# Substitutions in a minibinder against a Bacillales NTP pyrophosphohydrolase

A lone proline, set in a loop between a histidine and a glutamate, stood out among the tyrosines and charged residues of the binding site. The target was an NTP pyrophosphohydrolase from Bacillales, and the starting design was a 63-residue minibinder.

Target sequence: MAAKKEISAGGVVFRKQGEQLEIQLITDRYGKTSLAKGKMEPGETIEQTALREIREETGLNGRIIQHVDMIAYTYQHPEYGEVDKEVHYYLVEALDGNLQAQIEEIKGVAWHTPEEAWRLQRQGGYDNNDVILNKALSMLGINV

Starting binder sequence: MKLTKRELLREYRRMFRRTLERYPQLDGDDRADILRAYFRIYRRVYREQFGDDNADLFDLFDD

The predicted pose of the binder on its target:
């Protein structure tokens, strides 16, 4: 049987406060800096998955600006065996909603300046998200 | 050789830890999914060997 394929999607969520940009980051249940994302459900597009997961995990409605990148890796799952995982990340502008962490999944969600977001990701984030955040900031005109 | 309850728990903790070490790119969602999968297997084995259903998910990820 072929490896199980699993698709997740999420994003780097930003908002504009006058001339100030702010970047959303999550603190996950392990205390690591992360981005909102989750698994695609039957009948969804990858973009719909990203927006739904952002809404569910953070309480925000968003608008897709562009695709940032896709991260792929393979791992061994104790029940499924080999899993081919893809994670698609989008640059997402926050439209409305109040920040509200999904308590059972994450410890918190907050807005940060771009400089602070980069520092937090570099100091306590998952390694493969460095490239994602860097690319998203560059798309916003910020070089870190 | 049959394992005690403590030895069985230790084996499943070790397997979970080794998976995380082998695949450092796994994020918190993936880690939780894998933990629950190891728990389902551990619980099944525990029930089969000891005849009760007292296996606890939190034992697998707490030290």

All structures, and all judgments of whether a substitution raised, lowered or preserved binding, were computed rather than measured. Each variant was built on the best design so far, called the incumbent.

## 1. Position 37

Arginine in place of Ala37, introduced into the starting design, shifted predicted binding very unfavorably. Alanine had rested against the target's Pro78 and Glu79, whereas the variant could not be placed reliably. A long side chain probably lacked room there, despite the nearby negative charge.

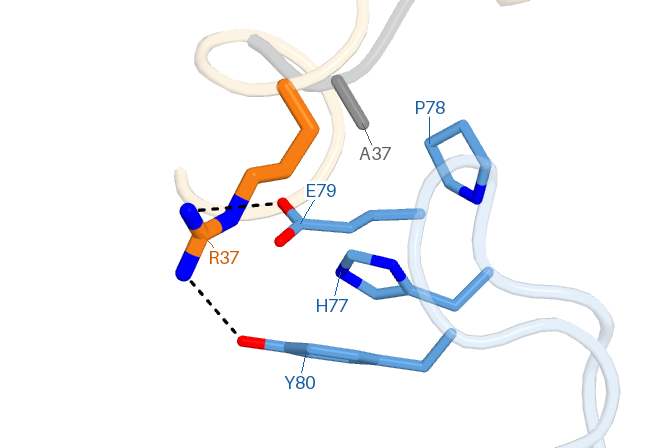
Arginine (orange) in place of Ala37 (gray), with target His77, Pro78, Glu79 and Tyr80 in blue. In every panel, a dashed line is a polar contact in that particular model; the discussion ignores those that don't recur across predictions.

## 2. Position 34

With valine in place of Ile34, the binder's predicted hold was tighter. Isoleucine had touched target Tyr75 and Pro78; valine kept only the proline, and binder Asp30 gained a salt bridge to target Lys37. Trimming one carbon may have let the second helix settle more comfortably. This variant became the incumbent.

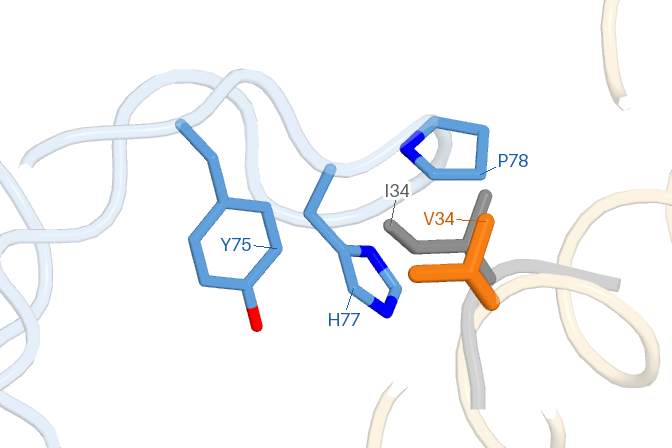
Valine in place of Ile34, with target Tyr75, His77 and Pro78.

## 3. Position 29

The variant with glutamate in place of Asp29 was predicted to bind about as well as the incumbent. The longer side chain reached target Ile103, but approached the negative charge of target Glu53 while remaining near Glu57. Added packing and added repulsion may have cancelled, and the substitution was not kept.

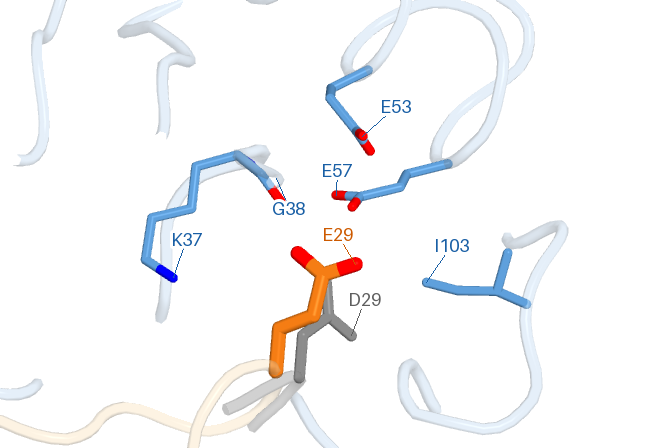
Glutamate in place of Asp29, with target Lys37, Glu53, Glu57 and Ile103.

## 4. Positions 28 and 31

Histidine in place of Gly28 and tyrosine in place of Arg31 shifted computed binding unfavorably. Glycine's backbone had hydrogen-bonded to target Asp28 and Tyr126; histidine instead lay against target Ile103 and Glu105. Position 31 moved from target Tyr30 and Tyr126 to Arg29 and Glu105. The whole binder shifted, perhaps to accommodate the rings, and the incumbent stayed.

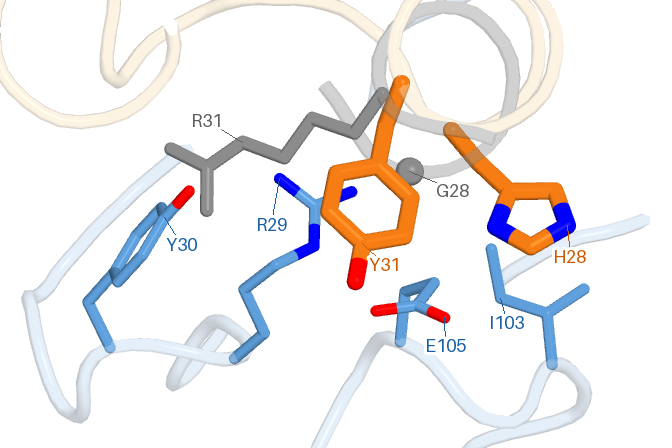
Histidine in place of Gly28 and tyrosine in place of Arg31, with the old binder overlaid on the new pose beside target Arg29, Tyr30, Ile103 and Glu105.

## 5. Positions 16, 26, 28 and 31

The substitutions were serine in place of Phe16, arginine in place of Leu26, asparagine in place of Gly28 and proline in place of Arg31. The predicted hold was far looser. No dependable arrangement emerged to compare with the old contacts, which included binder Leu26 on target Tyr75 and binder Arg31 on target Tyr30 and Tyr126. Proline may have disrupted the helix, but its effect was not isolated.

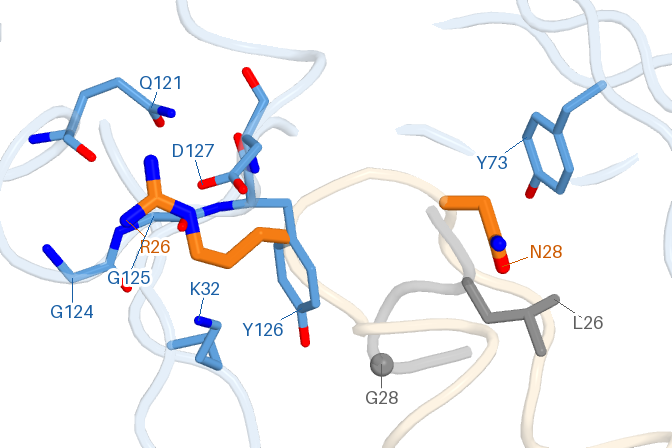
Asparagine in place of Gly28 and arginine in place of Leu26, overlaid on the earlier pose near target Tyr73, Tyr126 and Asp127.

## 6. Positions 25 and 30

Glutamate in place of Gln25 and glutamine in place of Asp30 made a weaker predicted binder than the incumbent. Position 25 kept target Tyr73 but lost Asn128. Position 30 exchanged salt bridges with target Lys37 and Lys85 for a hydrogen bond to Tyr73. A neutral amide plausibly suited those lysines less well than an acid.

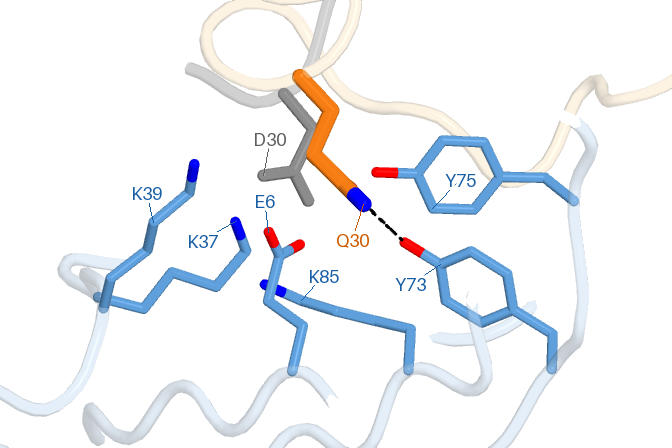
Glutamine in place of Asp30, with target Glu6, Lys37, Tyr73 and Lys85.

## 7. Positions 27, 28, 30 and 38

Tyrosine in place of Asp27, glutamate in place of both Gly28 and Asp30, and methionine in place of Tyr38 shifted modelled binding very unfavorably. Positions 27 and 30 lost their salt bridges to target Lys37, while methionine stayed on target Pro78. Binder Tyr27 gained a hydrogen bond to target Asn129, and binder Glu28 paired with target Arg29 but sat near the target's acidic Asp28. The new contacts apparently did not repay the losses.

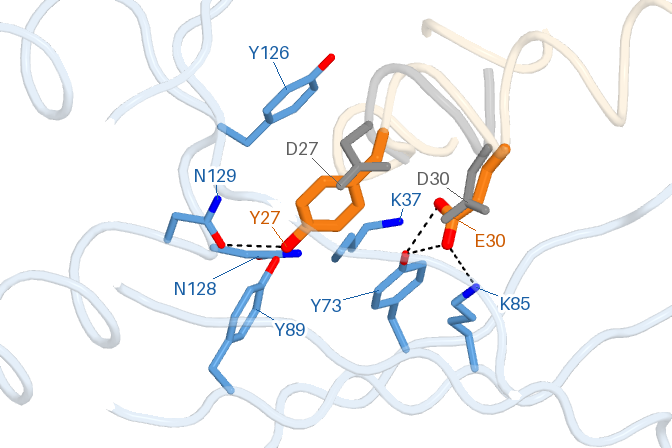
Glutamate in place of Asp30 and tyrosine in place of Asp27, with target Lys37, Tyr73, Lys85, Tyr126 and Asn129.

## 8. Positions 25 and 61

With methionine in place of Gln25 and aspartate in place of Phe61, the computed hold was tighter. Methionine kept target Tyr73 and gave up Asn128. Phenylalanine had simply leaned on target Tyr30; aspartate preserved that contact, hydrogen-bonded to the same tyrosine and formed a salt bridge with target Arg29. This polar pairing was a plausible source of the gain, though methionine may have contributed. Both substitutions were carried forward.

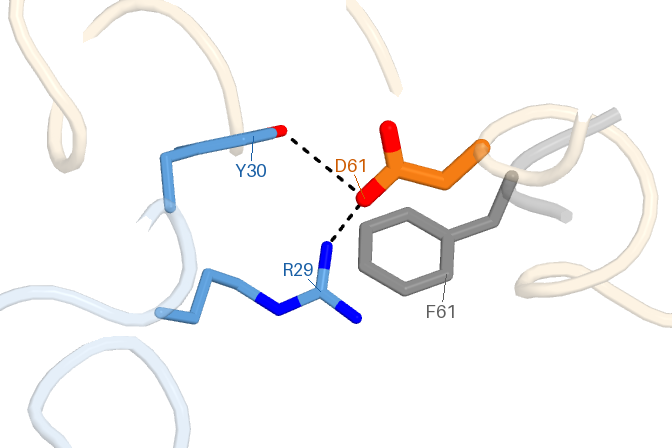
Aspartate in place of Phe61, with target Arg29 and Tyr30.

## 9. Position 9

Arginine in place of Leu9 gave a roughly equivalent predicted binder and was not kept. Neither side chain, on the first helix, touched the target consistently. Binder Asp59 took over from Asp61 in pairing with target Arg29, which may have been an even exchange.

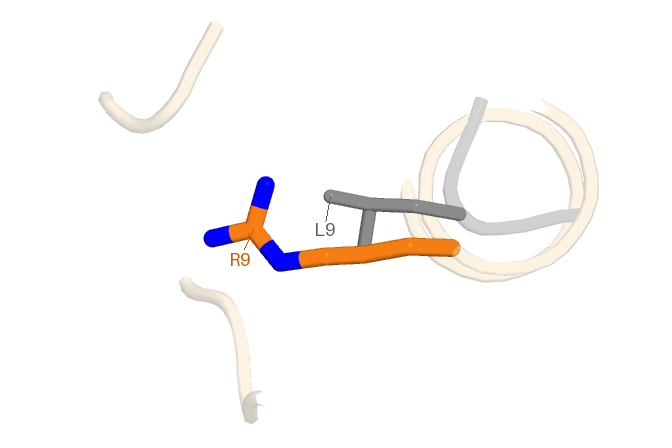
Arginine in place of Leu9, with no target residue near enough to draw.

## 10. Positions 30, 31, 33 and 40

Glutamate in place of each of Asp30, Arg31 and Asp33, with histidine in place of Arg40, moved predicted binding sharply downward. Position 30 lost its salt bridge to target Lys37, and position 40 lost its bridge to target Glu79. Positions 31 and 33 kept their partners. Removing both arginines may also have left the helix too negative for a site with acids of its own.

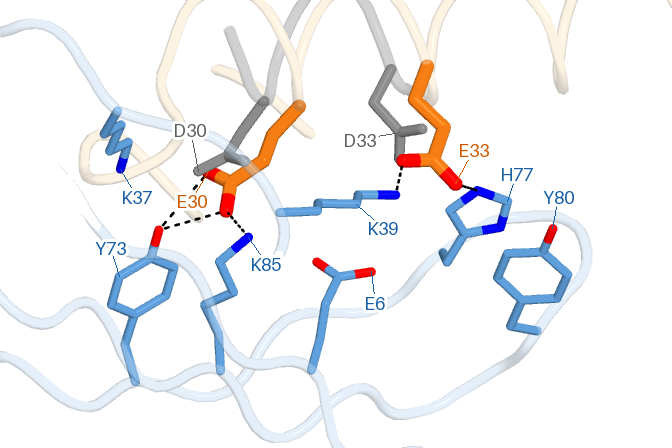
Glutamates in place of Asp30 and Asp33, with target Glu6, Lys37, Lys39, Tyr73, His77 and Lys85.

## 11. Positions 26 and 32

The substitutions were valine in place of Leu26 and methionine in place of Ala32. The expected hold was much looser. Valine still met target Tyr73 and Tyr75, but methionine only grazed target Glu105, where alanine had sat snugly. Hydrogen bonds from binder Tyr23 to target Gln76 and from binder Gly28 to target Asp28 disappeared, suggesting a disturbed fit. The contacts did not fully explain so large a drop.

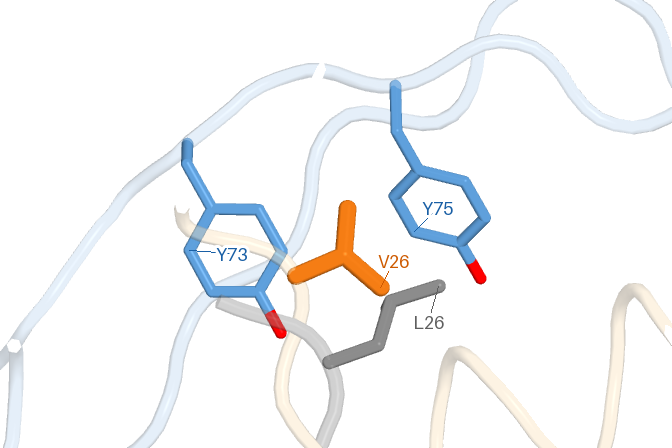
Valine in place of Leu26, with target Tyr73 and Tyr75.

## 12. Positions 2, 11, 29 and 30

Arginine in place of Lys2, leucine in place of Glu11, and glutamate in place of both Asp29 and Asp30 made a stronger predicted binder, which became the incumbent. Positions 2 and 11 had no lasting target contact. Position 29 kept target Lys37, left Glu57 for the vicinity of Glu6, and added a salt bridge to Lys85 and a hydrogen bond to Ser8. Position 30 retained both lysines and gained target Tyr75.

Longer acids may have reached the lysines better as a pair. Glutamate at 29 alone had changed little, and glutamate at 30 had appeared in much poorer variants, so neither could take the credit separately.

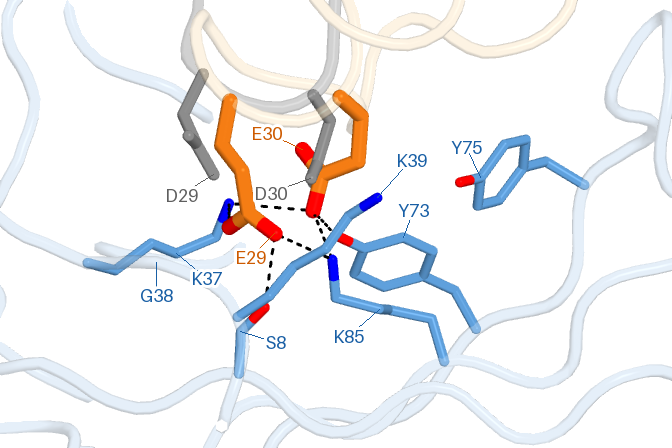
Glutamates in place of Asp29 and Asp30, with target Ser8, Lys37, Tyr73, Tyr75 and Lys85.

## 13. Positions 20 and 61

Tryptophan in place of Leu20 and leucine in place of Asp61 shifted computed binding unfavorably. Position 20 lost only a glancing touch on target Tyr30. Leucine at 61, lacking a polar side chain, gave up the salt bridge to target Arg29 and the hydrogen bond to Tyr30, which seemed the likelier cost.

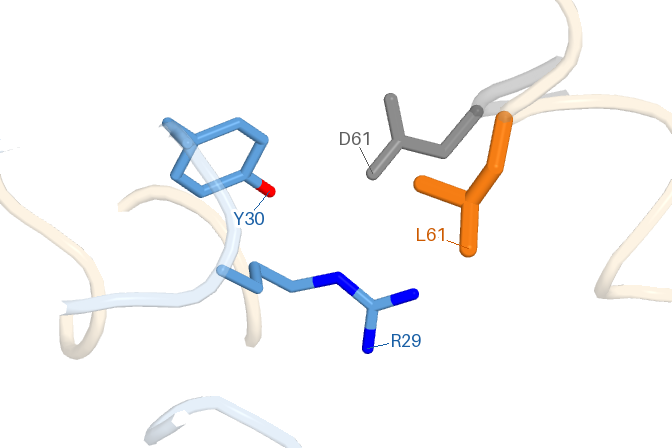
Leucine in place of Asp61, with target Arg29 and Tyr30.

## 14. Positions 16, 26, 32 and 61

With isoleucine in place of Phe16, phenylalanine in place of Leu26, tyrosine in place of Ala32 and glutamate in place of Asp61, the predicted hold was looser. Position 26 kept target Tyr73 and Tyr75, and position 32 switched from target Glu105 to Arg29. Positions 16 and 61 fell out of regular contact. The new tyrosine may have competed with the acid at 61 for that arginine.

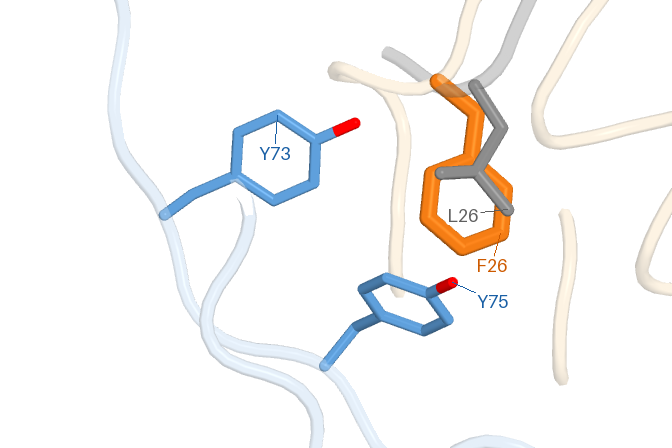
Phenylalanine in place of Leu26, with target Tyr73 and Tyr75.

## 15. Position 37

Asparagine in place of Ala37 gave a far weaker predicted binder than the incumbent. It hydrogen-bonded to target His77 but abandoned alanine's contacts with Pro78 and Glu79, and binder Glu29 lost its bond to target Ser8. As with arginine, a larger polar residue seemed to spoil the close approach of helix and loop.

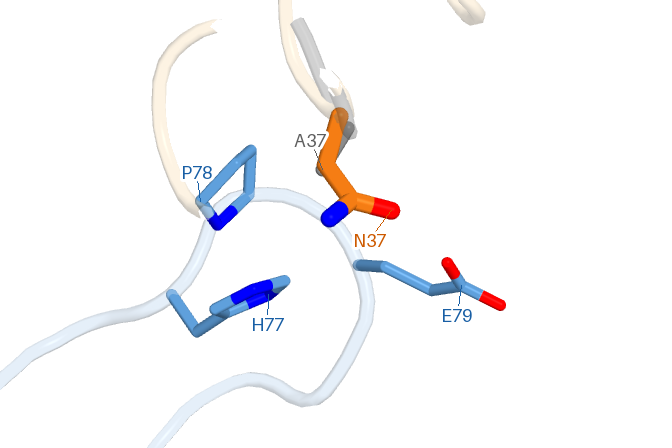
Asparagine in place of Ala37, with target His77, Pro78 and Glu79.

## 16. Positions 26 and 28

Tyrosine in place of Leu26 and leucine in place of Gly28 shifted modelled binding very unfavorably. The tyrosine lost target Tyr73 and merely brushed Tyr75, while leucine pressed on target Asp28 and Glu105, which glycine had only skimmed. Binder Asp33 lost its hydrogen bond to target His77, and binder Ile41 left target Pro78. The extra bulk may have levered the helix away.

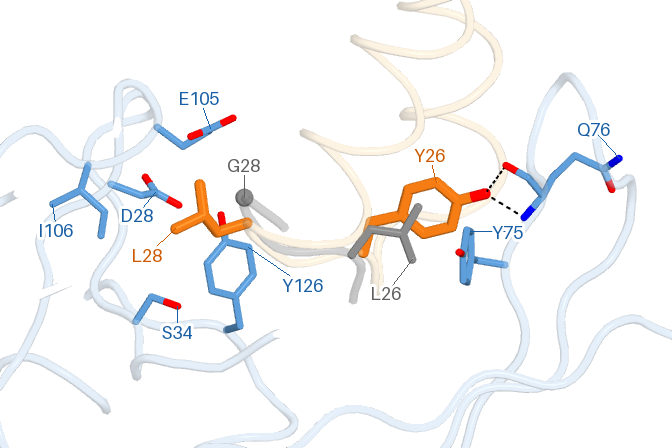
Tyrosine in place of Leu26 and leucine in place of Gly28, with target Asp28, Tyr75, Glu105 and Tyr126.

## The resulting design

Variant 12 was the best overall, with a confidently modelled interface and far better predicted binding than the start. It carried Val34 from variant 2, Met25 and Asp61 from variant 8, and its own Arg2, Leu11, Glu29 and Glu30.

Final binder sequence: MRLTKRELLRLYRRMFRRTLERYPMLDGEERADVLRAYFRIYRRVYREQFGDDNADLFDLDDD

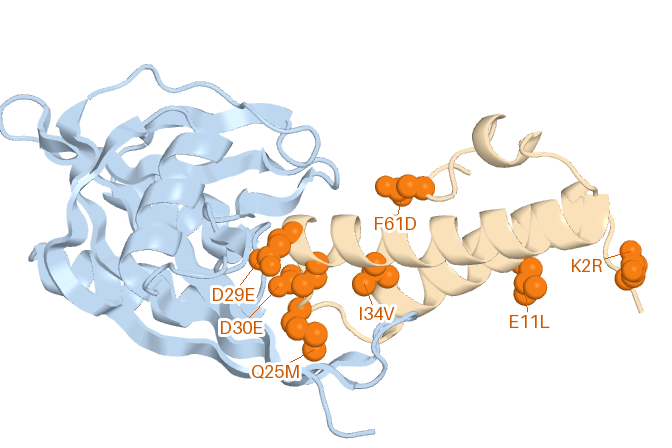
The final complex, with the target pale blue, the binder pale orange and side chains that differ from the start as orange spheres.

## What the predictions favored

The predictions favored binder acids facing the target's lysines: Asp27 at Lys37, Glu29 and Glu30 at both Lys37 and Lys85, and Asp33 at Lys39. Aspartate at binder position 61 suited target Arg29 and Tyr30. Binder Arg36 and Arg40 answered target Glu105 and Glu79, while binder Arg31 lay on target Tyr30 and Tyr126.

Around target Pro78, the preferred binder surface was compact and nonpolar, with Val34 and Ala37 flanked by Tyr38 and Ile41. Binder Tyr23, Met25 and Leu26 covered the target strand bearing Tyr73 and Tyr75.

The clearest thing to avoid was a larger polar residue at binder position 37. On the less direct evidence of combined substitutions, the predictions also disfavored replacing the binder's Gly28, Leu26 or Arg31, enlarging its Ala32, or removing its acids at 27, 30 and 61.